The target is the methylated-DNA-[protein]-cysteine S-methyltransferase DNA binding domain-containing protein of Crenobacter cavernae. Its site combines a helix, where hydrophobic and acidic side chains lie together, with neighboring loops.

Target sequence: MTLPNDFTARLAAQLAAVPEGRVVSYGQLSELAGRPRHARHVGQWLKHLPEASGLPWQRVVASDGTIPERGEGRADWQRMLLEEEGVPFKRDGRVDMTLARWIPEG

The binder is a 116-residue nanobody that starts as: EVQLVESGGGLVQAGGSLRLFCAASGFTFSDVSTAWLRQAPGKRREWVALIRKDGSISYADSVKDRFTISRDNAKNTVSLQMNSLKPEDTAIYFCARRAGLGKVLWGQGTQVTVSS

Backbone model:
């Protein structure tokens, strides 16, 4: 089932707003886009997001900071981009969400 | 067919130098971002260097000032010059590129061993 166009447009707008060096969770992005509890749909949307979109897809991680392995090398590439942006990581390899989570201003 | 093939690995003494090459078939390096990553035994694969489509370059802190990534558009290759090598640089080195739709294309890797 394809996602509604208005939801995907809001996802893109919210994702574009996440600053360099900060991250959001799938659930957080779902909520920011106006459909709480749609984390699975956010994941599916990101999976098919074209690189040409220019959207900072790397800034979306699990709520505990885990970067899910989604295929050979994708998690490594995402980690590279986040490390290059200065995103802090814990010793176990998860993003330090206490330091890195984006808190949008109201 | 789109492929990446690494070469240039080998055994070198600490303080020495080595140059790795990444050859592409089926695409042009100037059209994509390309990275070198490495994996030491028992450790997580870590990034080393990134050259973006626009030519901008980033390095991991552990290799900054010792390693140089470059792209030769005429030969359609990406290389990694590694100077002042240390035993902790011992790893399998991979070149990788983005493959669209969230995929990454990897080479098979080339072994670099730095003896003390």
């Amino acid at each position: 089932m394809t996602l509604p166009n208005d939801f995907t447009a809001r996802l893109a707008a919210q994702l574009a707003a996440v600053p360099e060096g900060r991250v959001v969770s799938y659930g957080q992005l779902s909520e920011l886009a106006g459909r709480p509890r749609h984390a699975r749909h956010v994941g599916q949307w990101l999976k098919h997001l074209p690189e040409a979109s220019g959207l900072p897809w790397q800034r979306v991680v699990a709520s505990d900071g885990t970067i899910p392995e989604r295929g050979e090398g994708r998690a490594d590439w995402q980690r590279m981009l986040l490390e290059e942006e200065g995103v802090p990581f814990k010793r176990d390899g998860r993003v330090d969400m206490t330091l890195a989570r984006w808190i949008p201003e109201g | 067919e789109v492929q990446l093939v690494e070469s240039g690995g080998g055994l070198v003494q600490a303080g020495g130098s080595l140059r790795l090459f990444c050859a592409a078939s089926g695409f042009t390096f100037s059209d994509v971002s390309t990275a070198w990553l490495r994996q030491a035994p028992g450790k997580r694969r870590e990034w080393v260097a990134l050259i973006r489509k626009d030519g901008s370059i980033s390095y991991a802190d552990s290799v900054k000032d010792r390693f140089t990534i470059s792209r030769d558009n005429a030969k359609n290759t990406v290389s990694l010059q590694m100077n002042s090598l240390k035993p902790e640089d011992t790893a399998i080195y991979f070149c990788a590129r983005r493959a669209g739709l969230g995929k990454v294309l990897w080479g098979q890797g080339t072994q670099v061993t730095v003896s003390s």

Numbering runs sequentially along each chain, without an antibody scheme. Every structure here is predicted, and each edit's effect is inferred from the modelled interface rather than measured.

At the outset, the binder's Ala35, Ala96, Arg98 and Val104 gather around target Trp77. Binder Arg45, Arg52 and Arg98 form salt bridges with target Asp76, Glu84 and Glu51, respectively. Each mutant is compared with the parent sequence, the best design so far, and only improvements are carried forward.

What does L101V do in CDR3? Computed binding stays about level, so leucine remains. Leu101 only brushes the target around His48, Pro50 and Glu51, whereas valine rests against target Leu49 and Trp57. Closer contact alone need not raise predicted affinity.

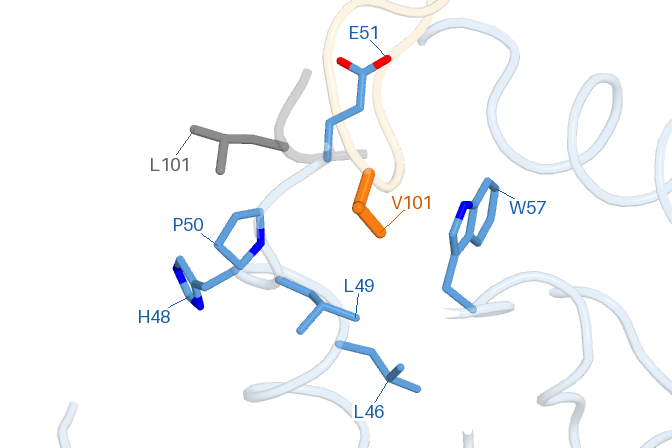
L101V, with the old side chain gray, the new one orange, and target residues including Leu49 and Trp57 blue. These views use one predicted model apiece and draw its polar contacts as dashes; the description keeps to bonds found in a majority of the models.

How does L50S in CDR2 fare? It is predicted to weaken binding. Leu50 lies at the fringe of target Trp77 and Met80, and the serine mutant cannot be placed reliably. Leucine may shelter this hydrophobic patch in a way a small polar group cannot.

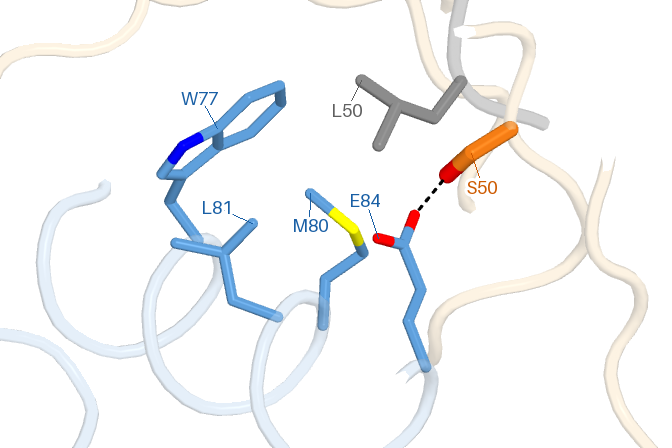
L50S near target Trp77, Met80, Leu81 and Glu84.

Does exchanging positive side chains in CDR3, with R97K, matter? Predicted affinity is essentially unchanged, and arginine stays. Both residues merely graze target Trp77, so there seems little to gain or lose.

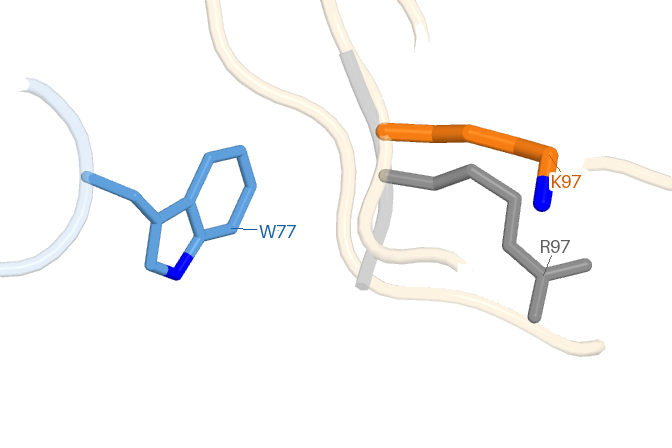
R97K beside target Trp77.

What about V104T, also in CDR3? This edit is predicted to destabilize the complex. Val104 sits against target Gly73 and Trp77; with threonine, the binding arrangement is uncertain. The two side chains have nearly the same shape, which suggests that a hydroxyl suits this spot less well than a methyl group.

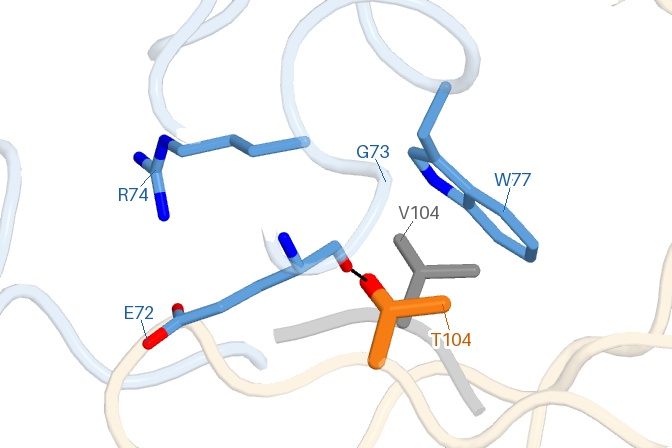
V104T with target Glu72, Gly73, Arg74 and Trp77.

What happens when R98I removes a charge from CDR3? Predicted affinity falls sharply. Arg98 lies against target Trp57 and Trp77 while pairing with Glu51, and no dependable model of the mutant complex emerges. The lost charge or isoleucine's branched shape could be responsible; this mutant cannot separate them.

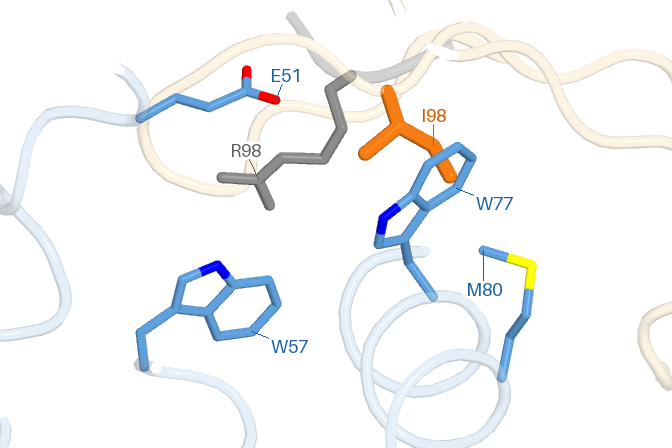
R98I laid onto the parent's pose, with target Glu51, Trp57, Trp77 and Met80.

And R98M, at the same position? It is predicted to strengthen binding and becomes the parent sequence. Methionine gives up the salt bridge but keeps contact with both target tryptophans, while binder Leu101 settles against target Leu49 and Trp57. The charge is therefore dispensable, and isoleucine's difficulty probably lies in its branching next to the backbone.

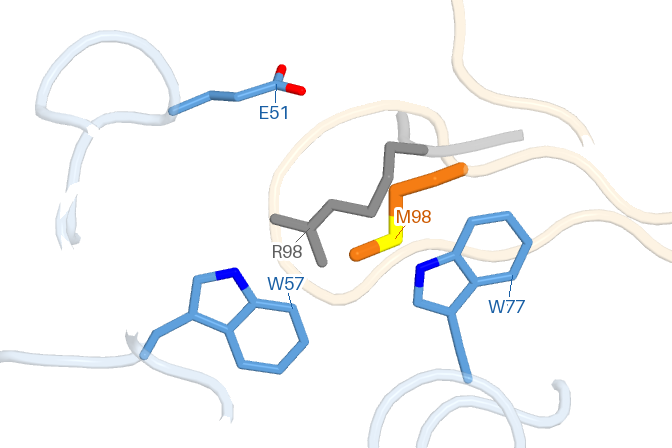
R98M among target Glu51, Trp57 and Trp77.

What follows from lengthening a polar CDR2 residue with S58Q? Computed binding goes down. Ser58 nestles against target Glu84 and hydrogen-bonds to it. Glutamine can also donate a hydrogen bond but may be too long here, although the mutant's placement is too uncertain to confirm that.

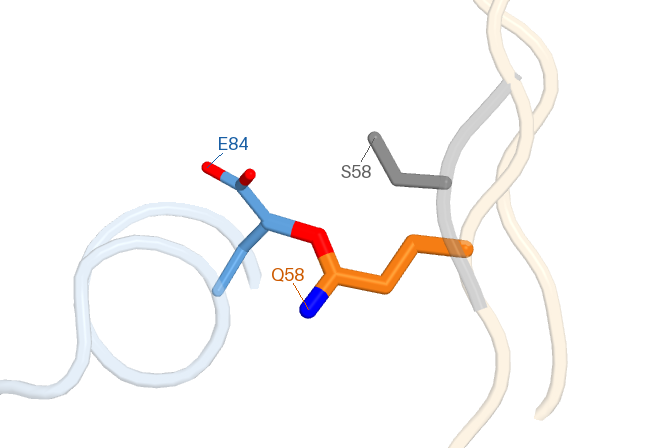
S58Q beside target Glu84.

How does A35P+R52K, spanning CDR1 and CDR2, compare? The pair is expected to reduce affinity. In the parent, Ala35 contacts target Trp77 and Met80, and Arg52 pairs with target Glu84; the mutant has no clear binding mode. Proline may disturb the backbone, or lysine may pair less well, but neither edit is isolated.

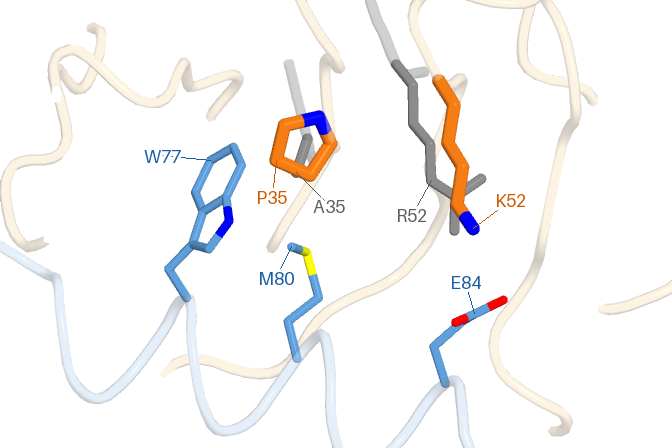
A35P+R52K with target Trp77, Met80 and Glu84.

What if two side chains grow, as in S58R+V104Y? The mutant is predicted to destabilize the complex greatly. It replaces the serine bonded to target Glu84 and the valine on target Trp77, and yields no trustworthy pose. Crowding at either position is plausible, even though arginine's charge complements glutamate.

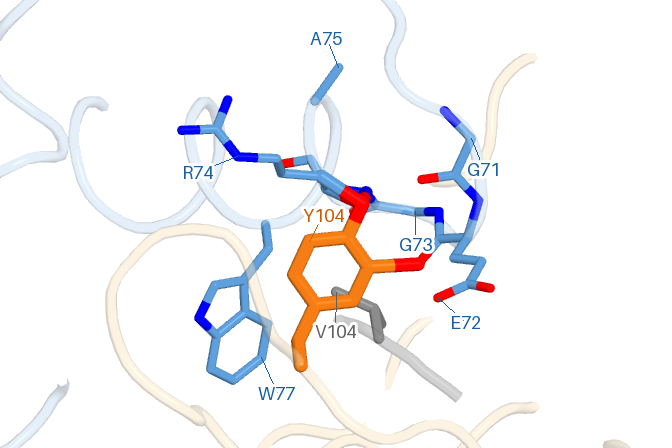
The V104Y edit near target Gly73, Arg74 and Trp77.

What if two shrink, as in R52L+V104A? Computed binding drops steeply. Leucine cannot reproduce Arg52's salt bridge to target Glu84, and alanine offers target Trp77 less surface than valine. With the edits combined and the geometry unresolved, either loss could dominate.

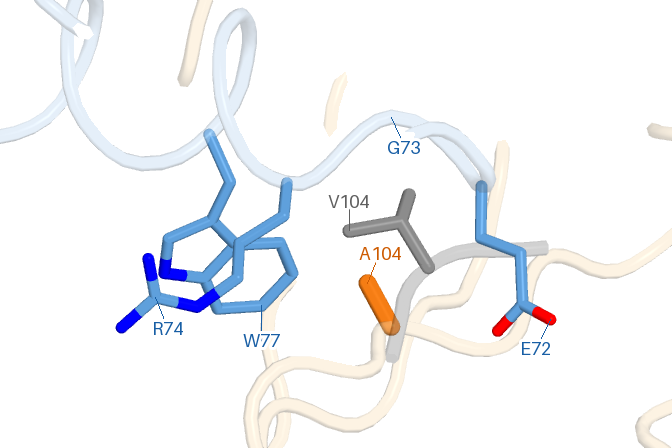
The V104A edit near target Glu72, Gly73, Arg74 and Trp77.

How is a large aromatic received in CDR2, with L50W? Predicted affinity falls. In this parent Leu50 leans on target Met80, while the tryptophan mutant finds no convincing fit. Taken with serine, this suggests that the position prefers a hydrophobic residue of moderate size.

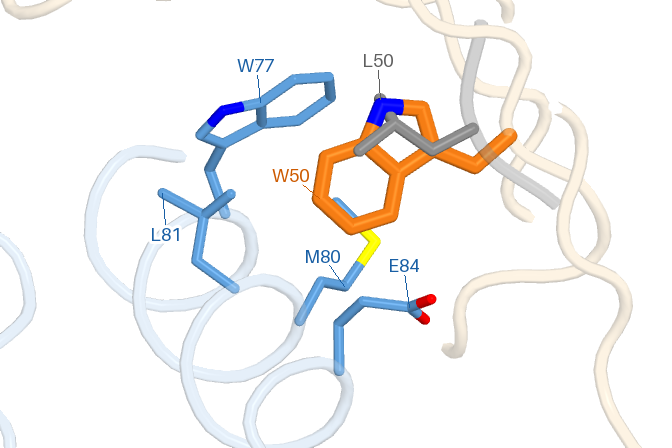
L50W near target Trp77, Met80, Leu81 and Glu84.

What comes of R97Y+L101N in CDR3? The pair is expected to enhance affinity, and both edits enter the parent sequence. Tyr97, like arginine, only skims target Trp77. Asn101 gives up leucine's contacts with target Leu46, Leu49 and Trp57 without finding a steady partner. However, the backbones of binder Gly100 and Gly102 gain hydrogen bonds to the target's Glu51 backbone and Arg74, respectively. The benefit may come from how the loop lies, though neither edit can take sole credit.

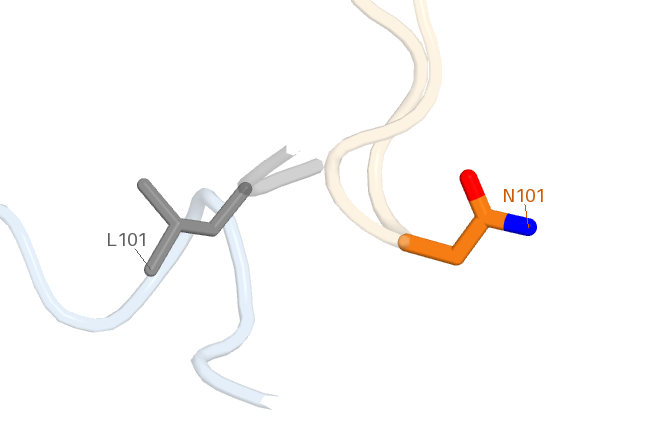
L101N, with the old binder laid onto the new pose and no target residue close enough to draw.

What does removing a CDR3 side chain altogether, with M98G, do? Computed binding goes up, and glycine is kept. Met98 contacts target Glu51, Trp57 and Trp77, whereas glycine hardly reaches Trp77. In exchange, binder Ala99 meets target Glu51, and binder Asn101 lies against target Leu49 and hydrogen-bonds to its backbone. Extra room or flexibility may let the loop seat better, apparently outweighing a lost hydrogen bond from binder Trp47 to target Glu83.

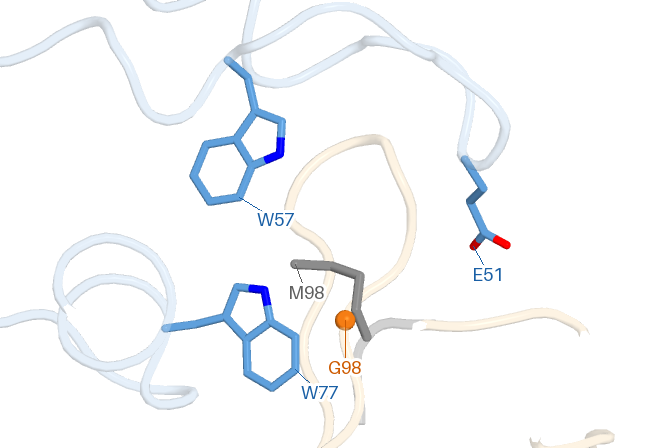
M98G among target Glu51, Trp57 and Trp77.

Where does S33M+Y97R lead? It is predicted to stabilize the complex and gives the next parent sequence. In CDR1, Ser33 touches target Trp77, while methionine extends to Leu81 as well. Binder Leu50 also gains contact with target Glu84. The restored Arg97 remains as peripheral to target Trp77 as tyrosine, so methionine's wider hydrophobic coverage is a plausible explanation, but it is not tested alone.

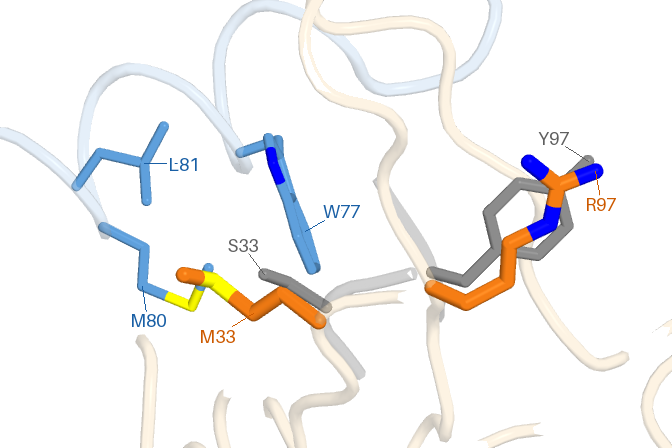
S33M+Y97R with target Trp77, Met80 and Leu81.

How does CDR2 respond to L50F? The edit is predicted to weaken binding. Phenylalanine meets target Met80 and Glu84 just as leucine does, so the contacts do not explain the decline. A rigid ring may simply fit less comfortably.

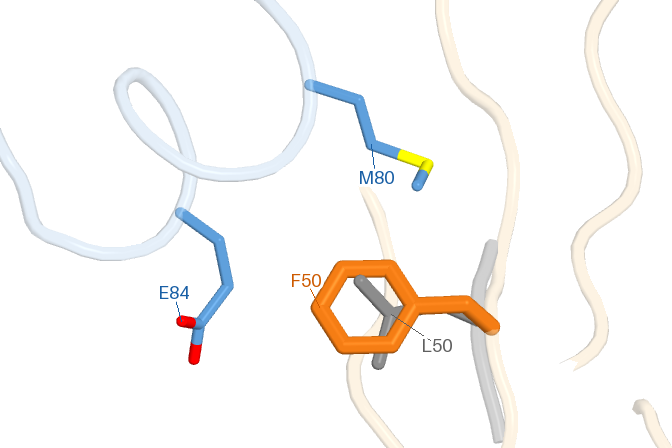
L50F beside target Met80 and Glu84.

What does V104Y do on its own? It is expected to reduce affinity substantially. Tyrosine retains valine's contact with target Trp77 and adds Arg74, but the nanobody shifts. Binder Asn101 loses its hydrogen bond to target Leu49 and its contacts with target Pro50 and Glu51. Bulk at one point in CDR3 seems to dislodge another.

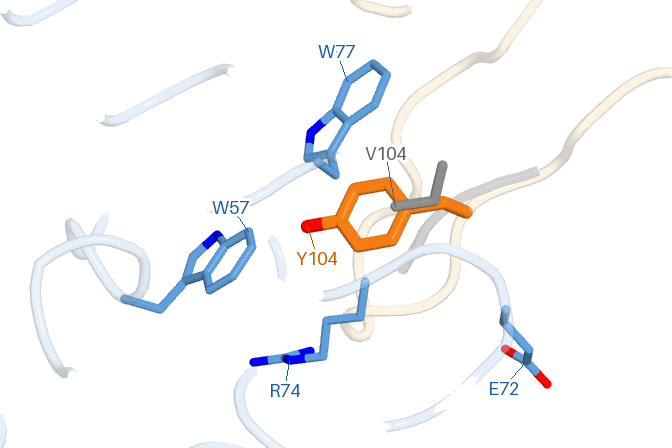
V104Y with target Trp57, Glu72, Arg74 and Trp77.

What is the effect of A96H at the base of CDR3? Predicted affinity falls a long way. Ala96 sets its methyl group against target Trp77, and the histidine mutant cannot be positioned with confidence. There is probably too little space for a polar ring.

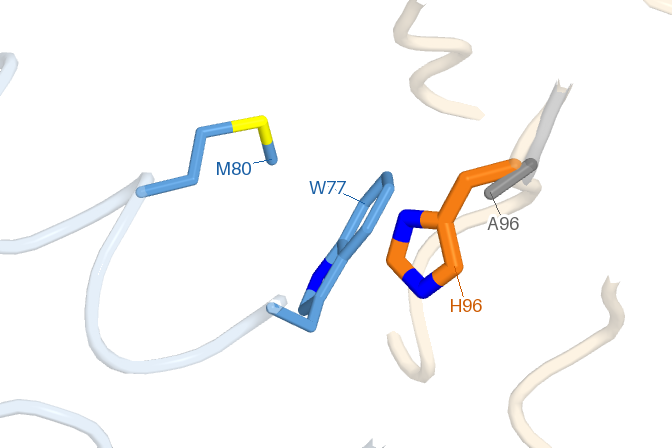
A96H laid onto the parent's pose, with target Trp77 and Met80.

The best design overall carries S33M+R98G+L101N relative to the start, with position 97 back at arginine. Its interface is modelled confidently, and its predicted binding is far stronger than the starting nanobody's.

Final sequence: EVQLVESGGGLVQAGGSLRLFCAASGFTFSDVMTAWLRQAPGKRREWVALIRKDGSISYADSVKDRFTISRDNAKNTVSLQMNSLKPEDTAIYFCARGAGNGKVLWGQGTQVTVSS

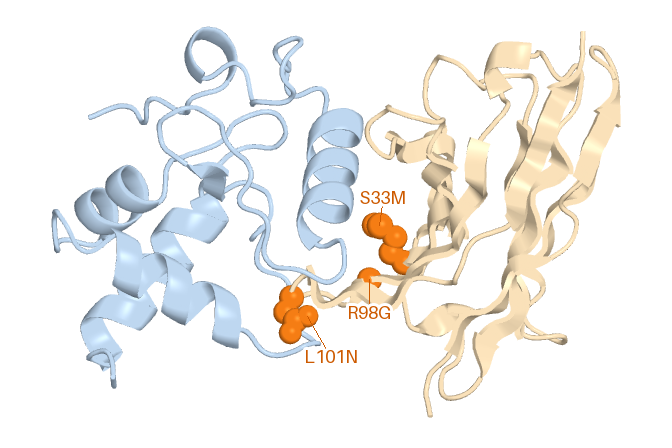
The whole final complex, with the target pale blue, the binder pale orange, and side chains that differ from the start as orange spheres.

So what does this target want from a binder? The predictions favor close nonpolar coverage of target Trp77, Met80 and Leu81, supplied by small alanines at binder positions 35 and 96, valine at 104, leucine at 50 and methionine at 33. Around that patch, they favor partners for the target's acids: binder Arg45 for Asp76, Trp47 for Glu83, Arg52 and a short Ser58 for Glu84, and Lys103 for Glu51. Framework Trp106 adds a hydrogen bond to the backbone of target Glu72, though it, the other framework contacts and Lys103 are untested by edits.

In CDR3, the predictions favor glycine at 98 in a loop whose Gly100 and Asn101 hydrogen-bond to the target's backbone at Glu51 and Leu49. They disfavor isoleucine at binder position 98, bulky rings at 96 or 104, a hydroxyl at 104, longer side chains at 58, and either serine or an aromatic at 50.